The target was the Rho-binding antiterminator from Ignavibacteriota.

Target sequence: MEKEYKPIACGLYDELELRALRKQIVKLTFQNDKNENEIIECIIADLFSKTKTEFLKTNDGKIIRLDDVLELDGIIFNKNC

Starting minibinder sequence: SERAVIRAIRREFNRLFRIARFLKRQGRFREGRAFYRYLLLEMVEILDRLSPAQRAVYERQWSALRNFYREWAREAADQ

This is the structural model for those sequences.
């Protein structure tokens, strides 16, 4: 069963959107489906919402919940608004 | 002057919110998304030119607009 979504901090949302708009290659650390920390380099293709949950999609089609993101280009993702 | 710029920021955000609310009432989410994304790029350029006091006002107004958009995006996804 998927955990309840906890919205990420307001300014962190902007960090993701800006990099997606600028098509930047980012270093993204996130907790994967096996509860393991995973690091990838990717381009964020889009941000979208579904069922009150916010997601990012990478160019290669990976879908990641924003509250599973741990770090973006050295920016730590562990504070709420 | 500092106060004149702050008043201009507040006036501009009042206008931006009226546009955002109008688009939401019409169900025009894709246009609202494009509007938000354009404003985000513009904000990055504007903040560099503001004093600390002006920046604080701008960022507070921006946070409210971002929250409006994020709530709308979640609502639209549920439709």
């Amino acid at each position: 069963m998927e955990k309840e979504y906890k919205p990420i901090a307001c300014g962190l949302y902007d960090e993701l959107e800006l990099r997606a708009l600028r098509k930047q290659i980012v270093k993204l650390t996130f907790q994967n489906d096996k509860n393991e920390n995973e690091i990838i380099e990717c381009i964020i293709a889009d941000l979208f919402s579904k069922t009150k949950t916010e997601f990012l999609k990478t160019n290669d089609g990976k879908i990641i919940r924003l509250d599973d993101v741990l770090e973006l280009d050295g920016i730590i993702f562990n504070k709420n608004c | 002057s500092e106060r004149a710029v702050i008043r201009a920021i507040r006036r501009e955000f009042n206008r931006l919110f009226r546009i955002a609310r109008f688009l939401k009432r019409q169900g025009r989410f894709r246009e609202g998304r494009a509007f938000y994304r354009y404003l985000l790029l513009e904000m990055v350029e504007i903040l560099d030119r503001l004093s600390p006091a002006q920046r604080a006002v701008y960022e507070r107004q921006w946070s409210a607009l971002r929250n409006f958009y994020r709530e709308w995006a979640r609502e639209a996804a549920d439709q």

Every structure and outcome described here came from a model's prediction, and none was measured in an experiment.

With Arg74→Met, the first trial, the binder ended up binding better in the prediction. On the binder's third helix, Arg74 had lain against target Lys52 and formed a salt bridge with target Glu54. Methionine gave up the charge pair but stayed against both residues and also reached target Tyr5. A flexible, nonpolar chain probably suited the aromatic ring and the hydrocarbon stem of the lysine. This design became the current lead.

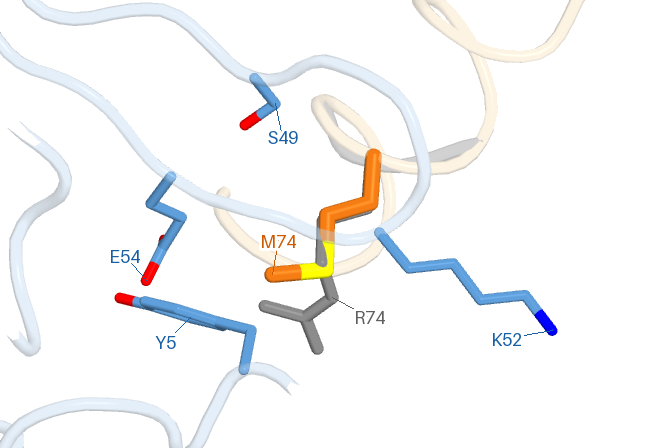
Arg74→Met near target Tyr5, Ser49, Lys52 and Glu54, with the old side chain in gray, the new one in orange and target residues in blue. Here and below, any dashes link polar atoms that lie close in one sampled model; the text follows the consensus of the predictions, so the two can differ.

Relative to the current lead, Asp78→Tyr greatly weakened the predicted association with the target. Binder Asp78, at the end of the third helix, had only grazed Thr51 and Lys52 in a target loop. The variant could not be placed reliably on the target, so crowding by the larger ring was only a possible explanation.

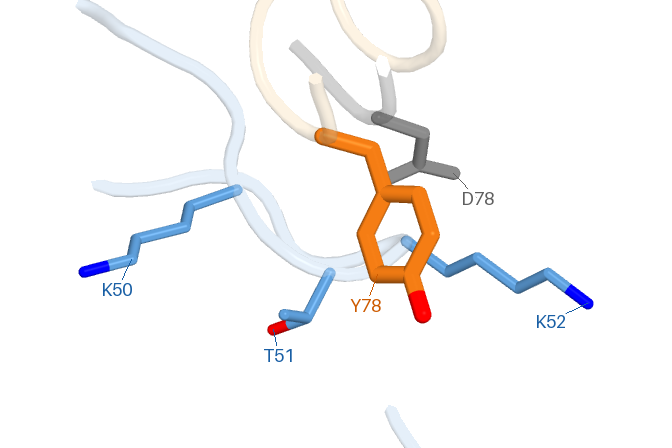
Asp78→Tyr laid onto the earlier design's pose, beside target Lys50, Thr51 and Lys52.

The next trial, Arg33→Pro/Arg37→Leu, was predicted to reduce binding sharply. On the binder's second helix, Arg37 had paired with target Glu17 and Asp46 and rested against Leu21, while binder Arg33 had just brushed Asp46. No dependable complex emerged. Proline can disrupt a helix and leucine cannot form salt bridges, so either change could have contributed.

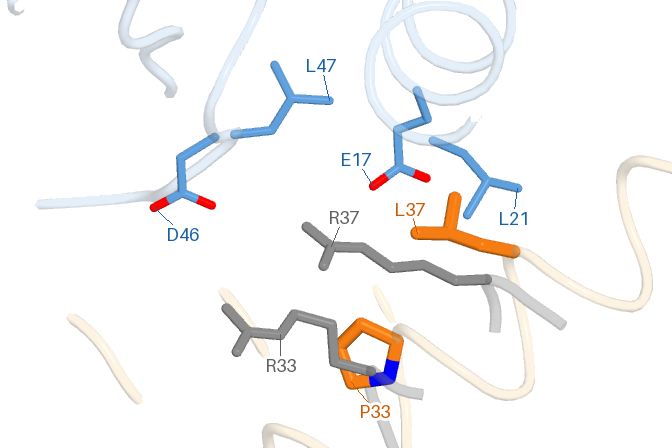
Arg33→Pro/Arg37→Leu with target Glu17, Leu21, Asp46 and Leu47.

As for Val44→Tyr/Asp78→Thr, the binder ended up with worse computed binding. On its second helix, Tyr44 sat against target Leu18 as valine had, while Thr78 lost the aspartate's faint contact with target Thr51 and Lys52. The larger ring found no new partner, but the cost could not be assigned to either change alone.

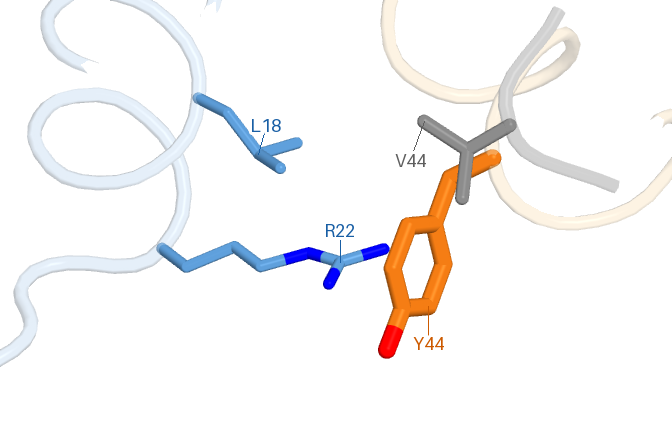
Val44→Tyr with target Leu18 and Arg22.

Compared with the current lead, Arg37→Glu left the modelled association far weaker. The change put a negative charge where the binder's arginine had met two acidic target residues, Glu17 and Asp46. Repulsion was a likely cause, although the variant's position on the target was too uncertain to show it.

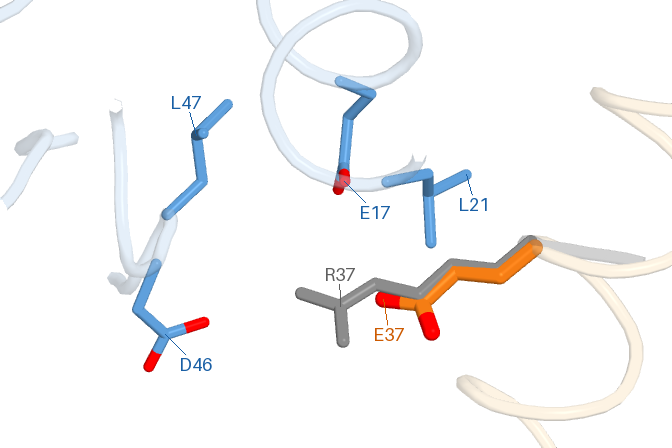
Arg37→Glu laid onto the earlier design's pose, with target Glu17, Leu21, Asp46 and Leu47.

For Arg37→His/Leu40→Tyr, the prediction was a large drop in binding. Binder Leu40, a helical turn from Arg37, had nestled against Asp14, Glu17 and Leu18 on a target helix. Histidine, shorter than arginine and mostly neutral, was unlikely to keep the salt bridges, and tyrosine may have been too bulky for the leucine's place. There was no trustworthy structure in which to check either idea.

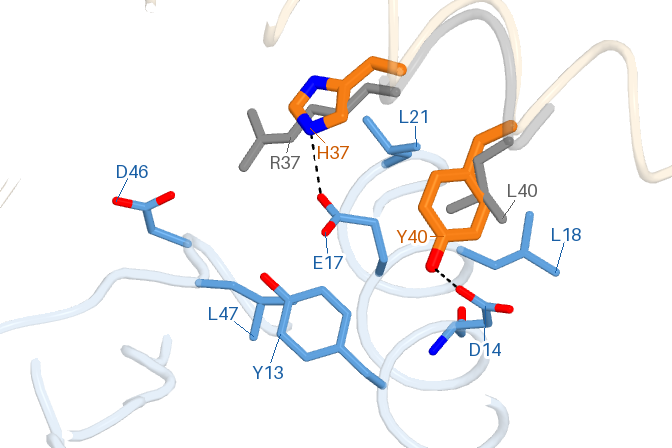
Arg37→His/Leu40→Tyr with target residues including Asp14, Glu17, Leu18, Leu21 and Asp46.

With Arg37→Leu alone, the binder was expected to bind worse. Leucine still touched target Glu17, but both salt bridges and the contact with target Leu21 were gone. Binder Arg33 now paired with Glu17, which may have cushioned the loss. Proline could not have done that, a possible reason why Arg33→Pro/Arg37→Leu had suffered more.

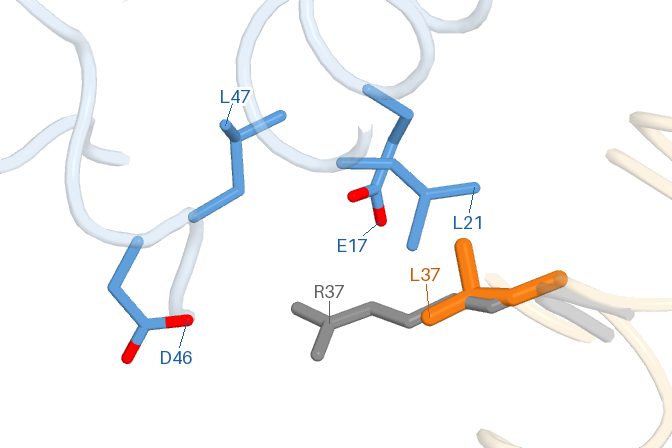
Arg37→Leu with target Glu17, Leu21, Asp46 and Leu47.

Relative to the current lead, Arg33→Phe severely weakened the computed association. The variant had no reliable placement, and the arginine's light contact with target Asp46 hardly explained so large an effect. Positive charge near that acidic patch may have helped even without a steady salt bridge.

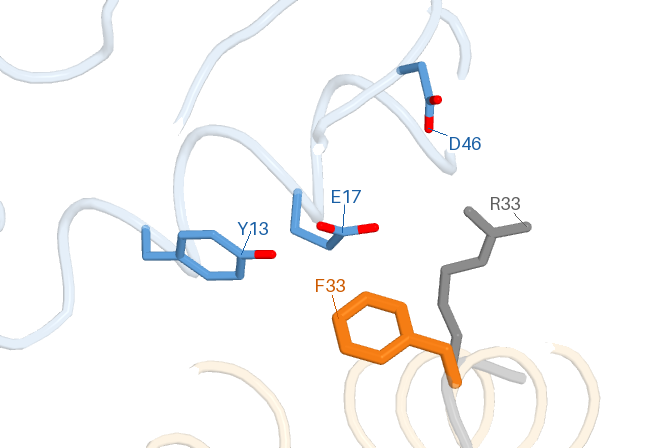
Arg33→Phe with target Tyr13, Glu17 and Asp46.

The trial of Arg33→Lys/Met43→Lys gave a prediction of enhanced binding. Binder Lys33 formed a salt bridge with target Asp46 and a hydrogen bond to the backbone of Leu47, on a target strand. Further along the binder's second helix, Met43 had skimmed target Asp14, whereas Lys43 found no lasting partner. The contacts suggested that lysine fitted the strand better than arginine, but the added charge at position 43 could also have helped. Both changes joined Met74 in the current lead.

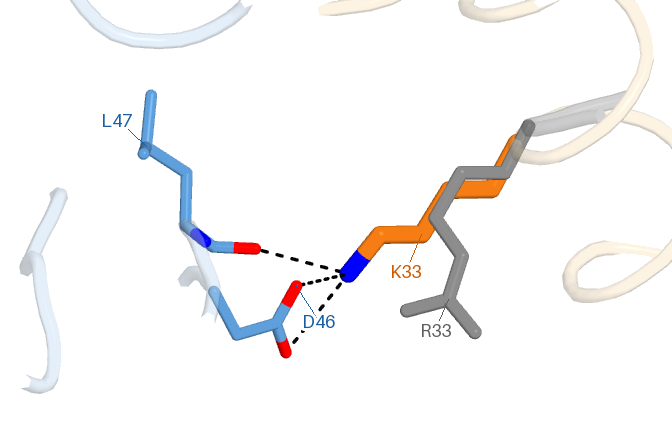
Arg33→Lys with target Asp46 and Leu47.

As for Val44→Leu/Met74→Arg, predicted binding ended up far worse. Binder Leu44 kept the contact with target Leu18. Restoring Arg74 recovered the salt bridge to target Glu54 and kept the contact with Lys52, but lost Tyr5. This agreed with the first trial's preference for methionine, although the extra bulk at position 44 may have shared the blame.

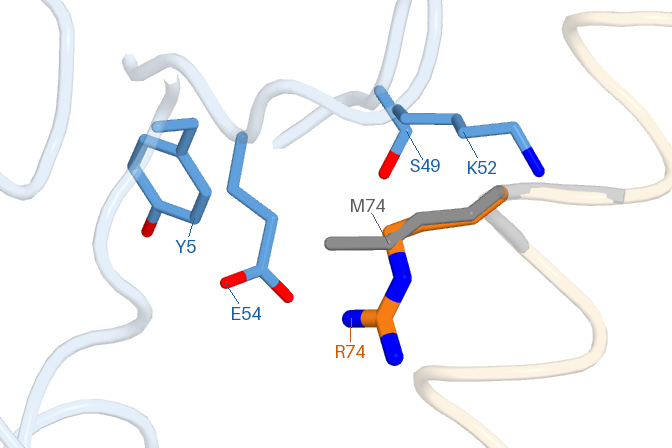
Met74→Arg with target Tyr5, Ser49, Lys52 and Glu54.

Against the current lead, Trp62→Arg/Ala73→Gln greatly weakened the modelled association. On the binder's third helix, Arg62 replaced the tryptophan's hydrogen bond to target Asp14 with a salt bridge. Ala73 had scarcely reached target Ser49, whereas Gln73 hydrogen-bonded to it and leaned on Phe48. Elsewhere, binder Arg37 gained packing against target Glu17, and binder Tyr69 left target Tyr13. The contacts did not explain the loss, though polar groups must shed water to pair up, and new bonds may not repay that cost.

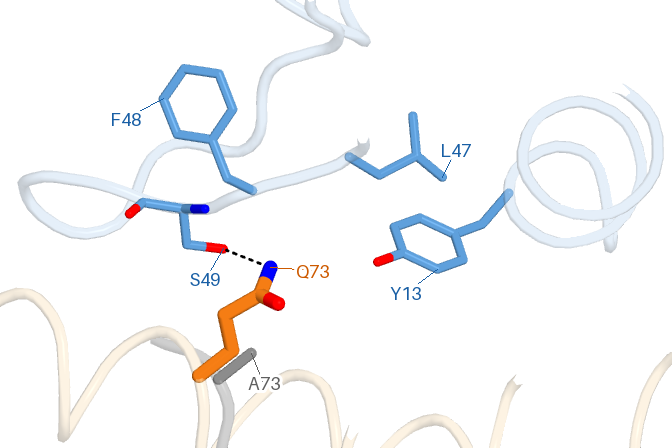
Ala73→Gln with target Tyr13, Leu47, Phe48 and Ser49.

Glu31→Asp came next and was predicted to do essentially nothing to binding. Neither acid at this position on the binder's second helix held a contact with the target, and the charge was unchanged. Binder Tyr36 settled against target Tyr13 and Glu17, and binder Arg37 against Glu17, with no evident benefit. The change was not kept.

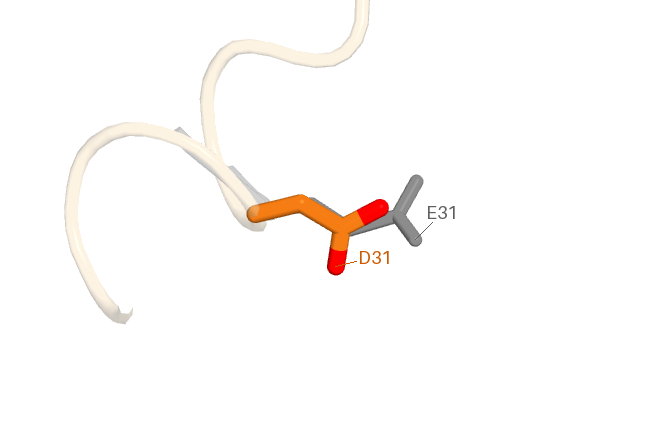
Glu31→Asp, with no target residue close enough to be drawn.

With Trp62→Ser, the binder ended up binding far worse in the model. Serine did not reach target Asp14, which had accepted a hydrogen bond from the tryptophan. Binder Lys43 paired with Asp14, but Lys33 lost its bond to the target's Leu47 backbone and Met74 lost target Tyr5. Together with the Arg62 variant, this suggested that the large ring offered something that other polar side chains did not.

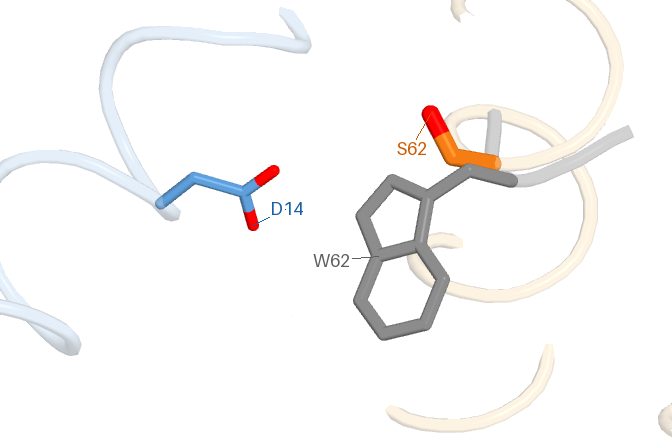
Trp62→Ser with target Asp14.

Relative to the current lead, Trp72→Met made the predicted association much weaker. Neither residue, on the binder's third helix, had a steady hold on the target, so direct contacts offered no explanation. Binder Tyr69 and Met74 came away from target Tyr13 and Tyr5, respectively, while binder Arg37 gained packing against Glu17. The tryptophan may have supported the binder's own structure, keeping its neighbours in position.

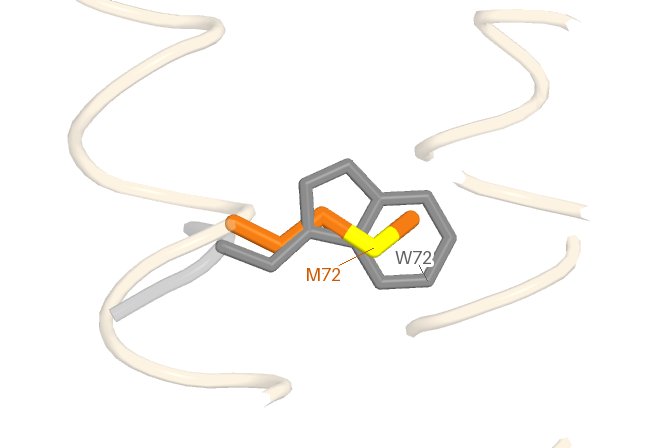
Trp72→Met, with no target residue near enough to be shown.

For Arg37→Met, the prediction was much reduced binding. Methionine preserved the contact with target Leu21 but could not keep the salt bridge to Glu17, and binder Met74 lost target Tyr5. Every replacement tried at position 37 had now fared worse than arginine, suggesting that this site favored a positive tip as well as a long hydrocarbon stem.

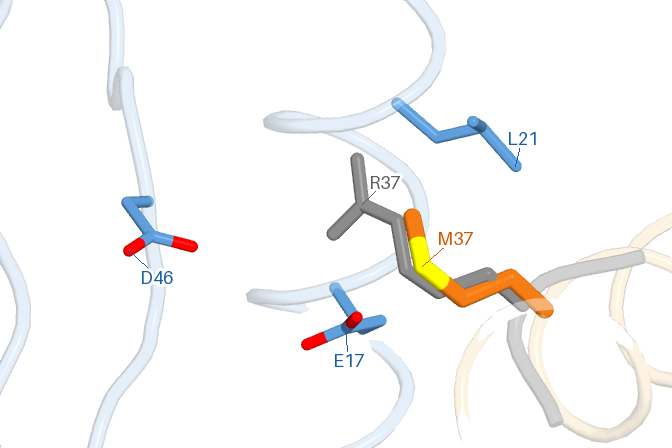
Arg37→Met with target Glu17, Leu21 and Asp46.

As for Arg70→Gln, the binder ended up with far poorer computed binding. From the third helix, Arg70 had linked three parts of the target, hydrogen-bonding to the Ile8 backbone, lying against Tyr13 and pairing with Glu54. The shorter, neutral glutamine kept none of these contacts, and the binder sat differently on the target. The arginine had probably helped fix its orientation.

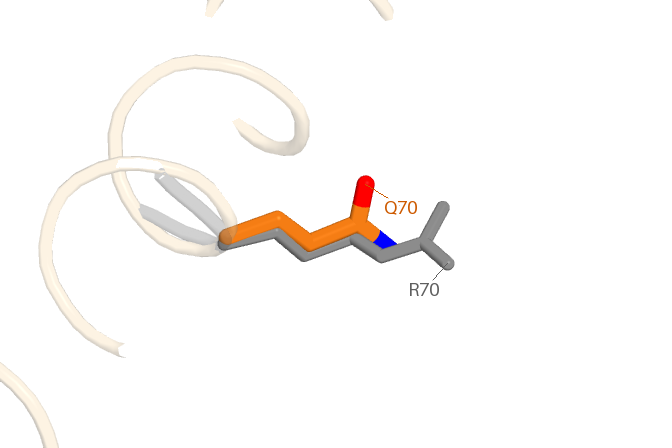
Arg70→Gln, with the old binder laid onto the new pose and no target residue close enough to be drawn.

Compared with the current lead, Leu40→Arg sharply weakened the expected association. Arginine stayed against target Asp14 and Leu18, exchanged Glu17 for Leu21 and hydrogen-bonded to the Asp14 backbone. Binder Tyr36 also gained contact with target Glu17, and binder Arg37 paired with Asp46. These gains did not account for the outcome. Burying a charge where a compact nonpolar residue had fitted may have outweighed them.

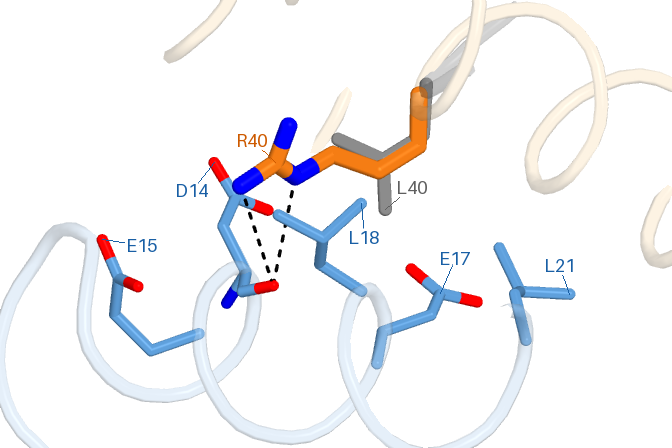
Leu40→Arg with target Asp14, Glu15, Glu17, Leu18 and Leu21.

The trial of Leu40→Ile/Ala77→Lys was predicted to reduce binding. Binder Ile40 kept target Glu17 and Leu18 but traded Asp14 for Leu21. On the third helix, Lys77 lost the alanine's contact with target Ser49, whose backbone now hydrogen-bonded to binder Gln79. Binder Lys43 also paired with target Asp14. Either isoleucine's different branching or lysine's size and charge could have been responsible.

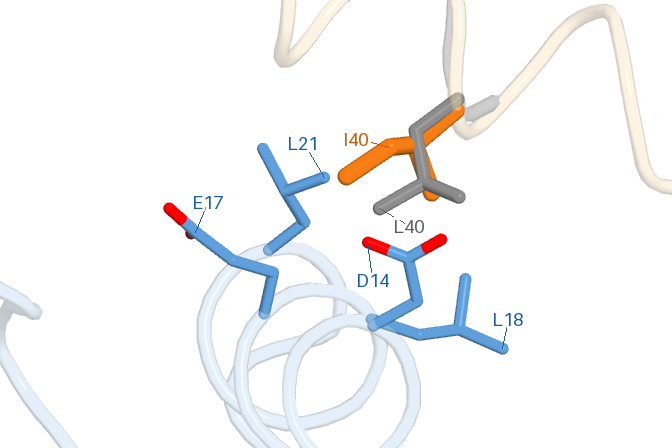
Leu40→Ile with target Asp14, Glu17, Leu18 and Leu21.

With Tyr36→Phe, the binder ended up with better predicted binding. Removing the hydroxyl from this second-helix residue ended its hydrogen bond to target Asp14, and Phe36 had no persistent target contact. However, binder Lys43 formed a salt bridge with Asp14, binder Trp62 rested against that same residue, and binder Arg66 paired with target Glu17, while binder Tyr69 left target Tyr13. Losing the hydroxyl may have let neighbouring side chains arrange themselves better around the two acids. The change was kept.

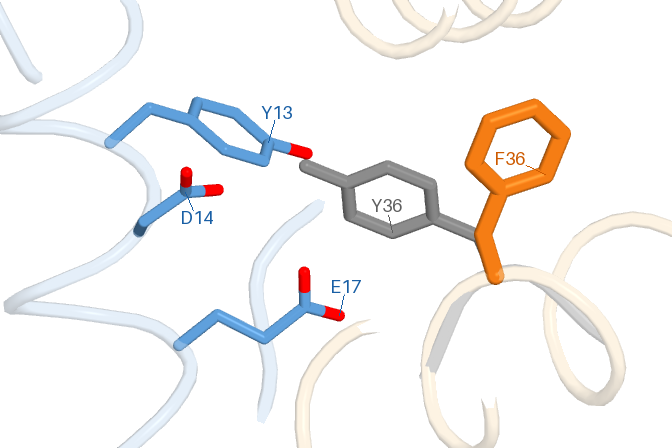
Tyr36→Phe with target Tyr13, Asp14 and Glu17.

The best design overall carried Arg33→Lys/Tyr36→Phe/Met43→Lys/Arg74→Met. It was predicted to bind far better than the starting design, and its interface was modelled with confidence.

Final sequence: SERAVIRAIRREFNRLFRIARFLKRQGRFREGKAFFRYLLLEKVEILDRLSPAQRAVYERQWSALRNFYREWAMEAADQ

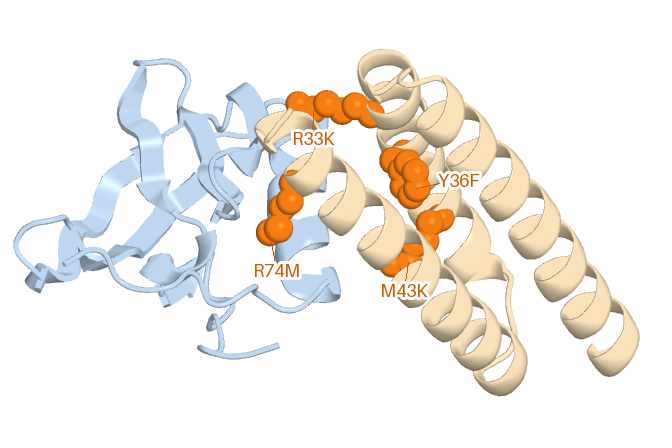
The whole final complex, with the target in pale blue, the binder in pale orange and the side chains that differ from the start as orange spheres.

Against this target, the predictions favored positive side chains facing its acidic residues. In the final complex, binder Lys33 met target Asp46, Lys43 and Arg66 met target Asp14, Arg66 also met target Glu17, and Arg70 held the target's Ile8, Tyr13 and Glu54. Arginine was also preferred at binder position 37, although in the final model it only rested against target Leu21.

Among those charges, the predictions favored nonpolar residues of moderate size: binder Leu40, Leu41 and Val44 along the target helix bearing Leu18 and Leu21, and Met74 beside target Tyr5. The small binder Ala77 sat against target Ser49. Support was thinner for binder positions 41 and 66, which were never varied, and for 43, 44 and 77, which changed only alongside others. Tryptophan was preferred at binder positions 62 and 72, and phenylalanine over tyrosine at 36.

The predictions disfavored removing the positive charge at binder positions 33, 37 or 70, placing arginine at 40 or tyrosine at 78, and shrinking either tryptophan. Extra polar contacts alone were a poor guide, since several designs gained them and still lost predicted affinity.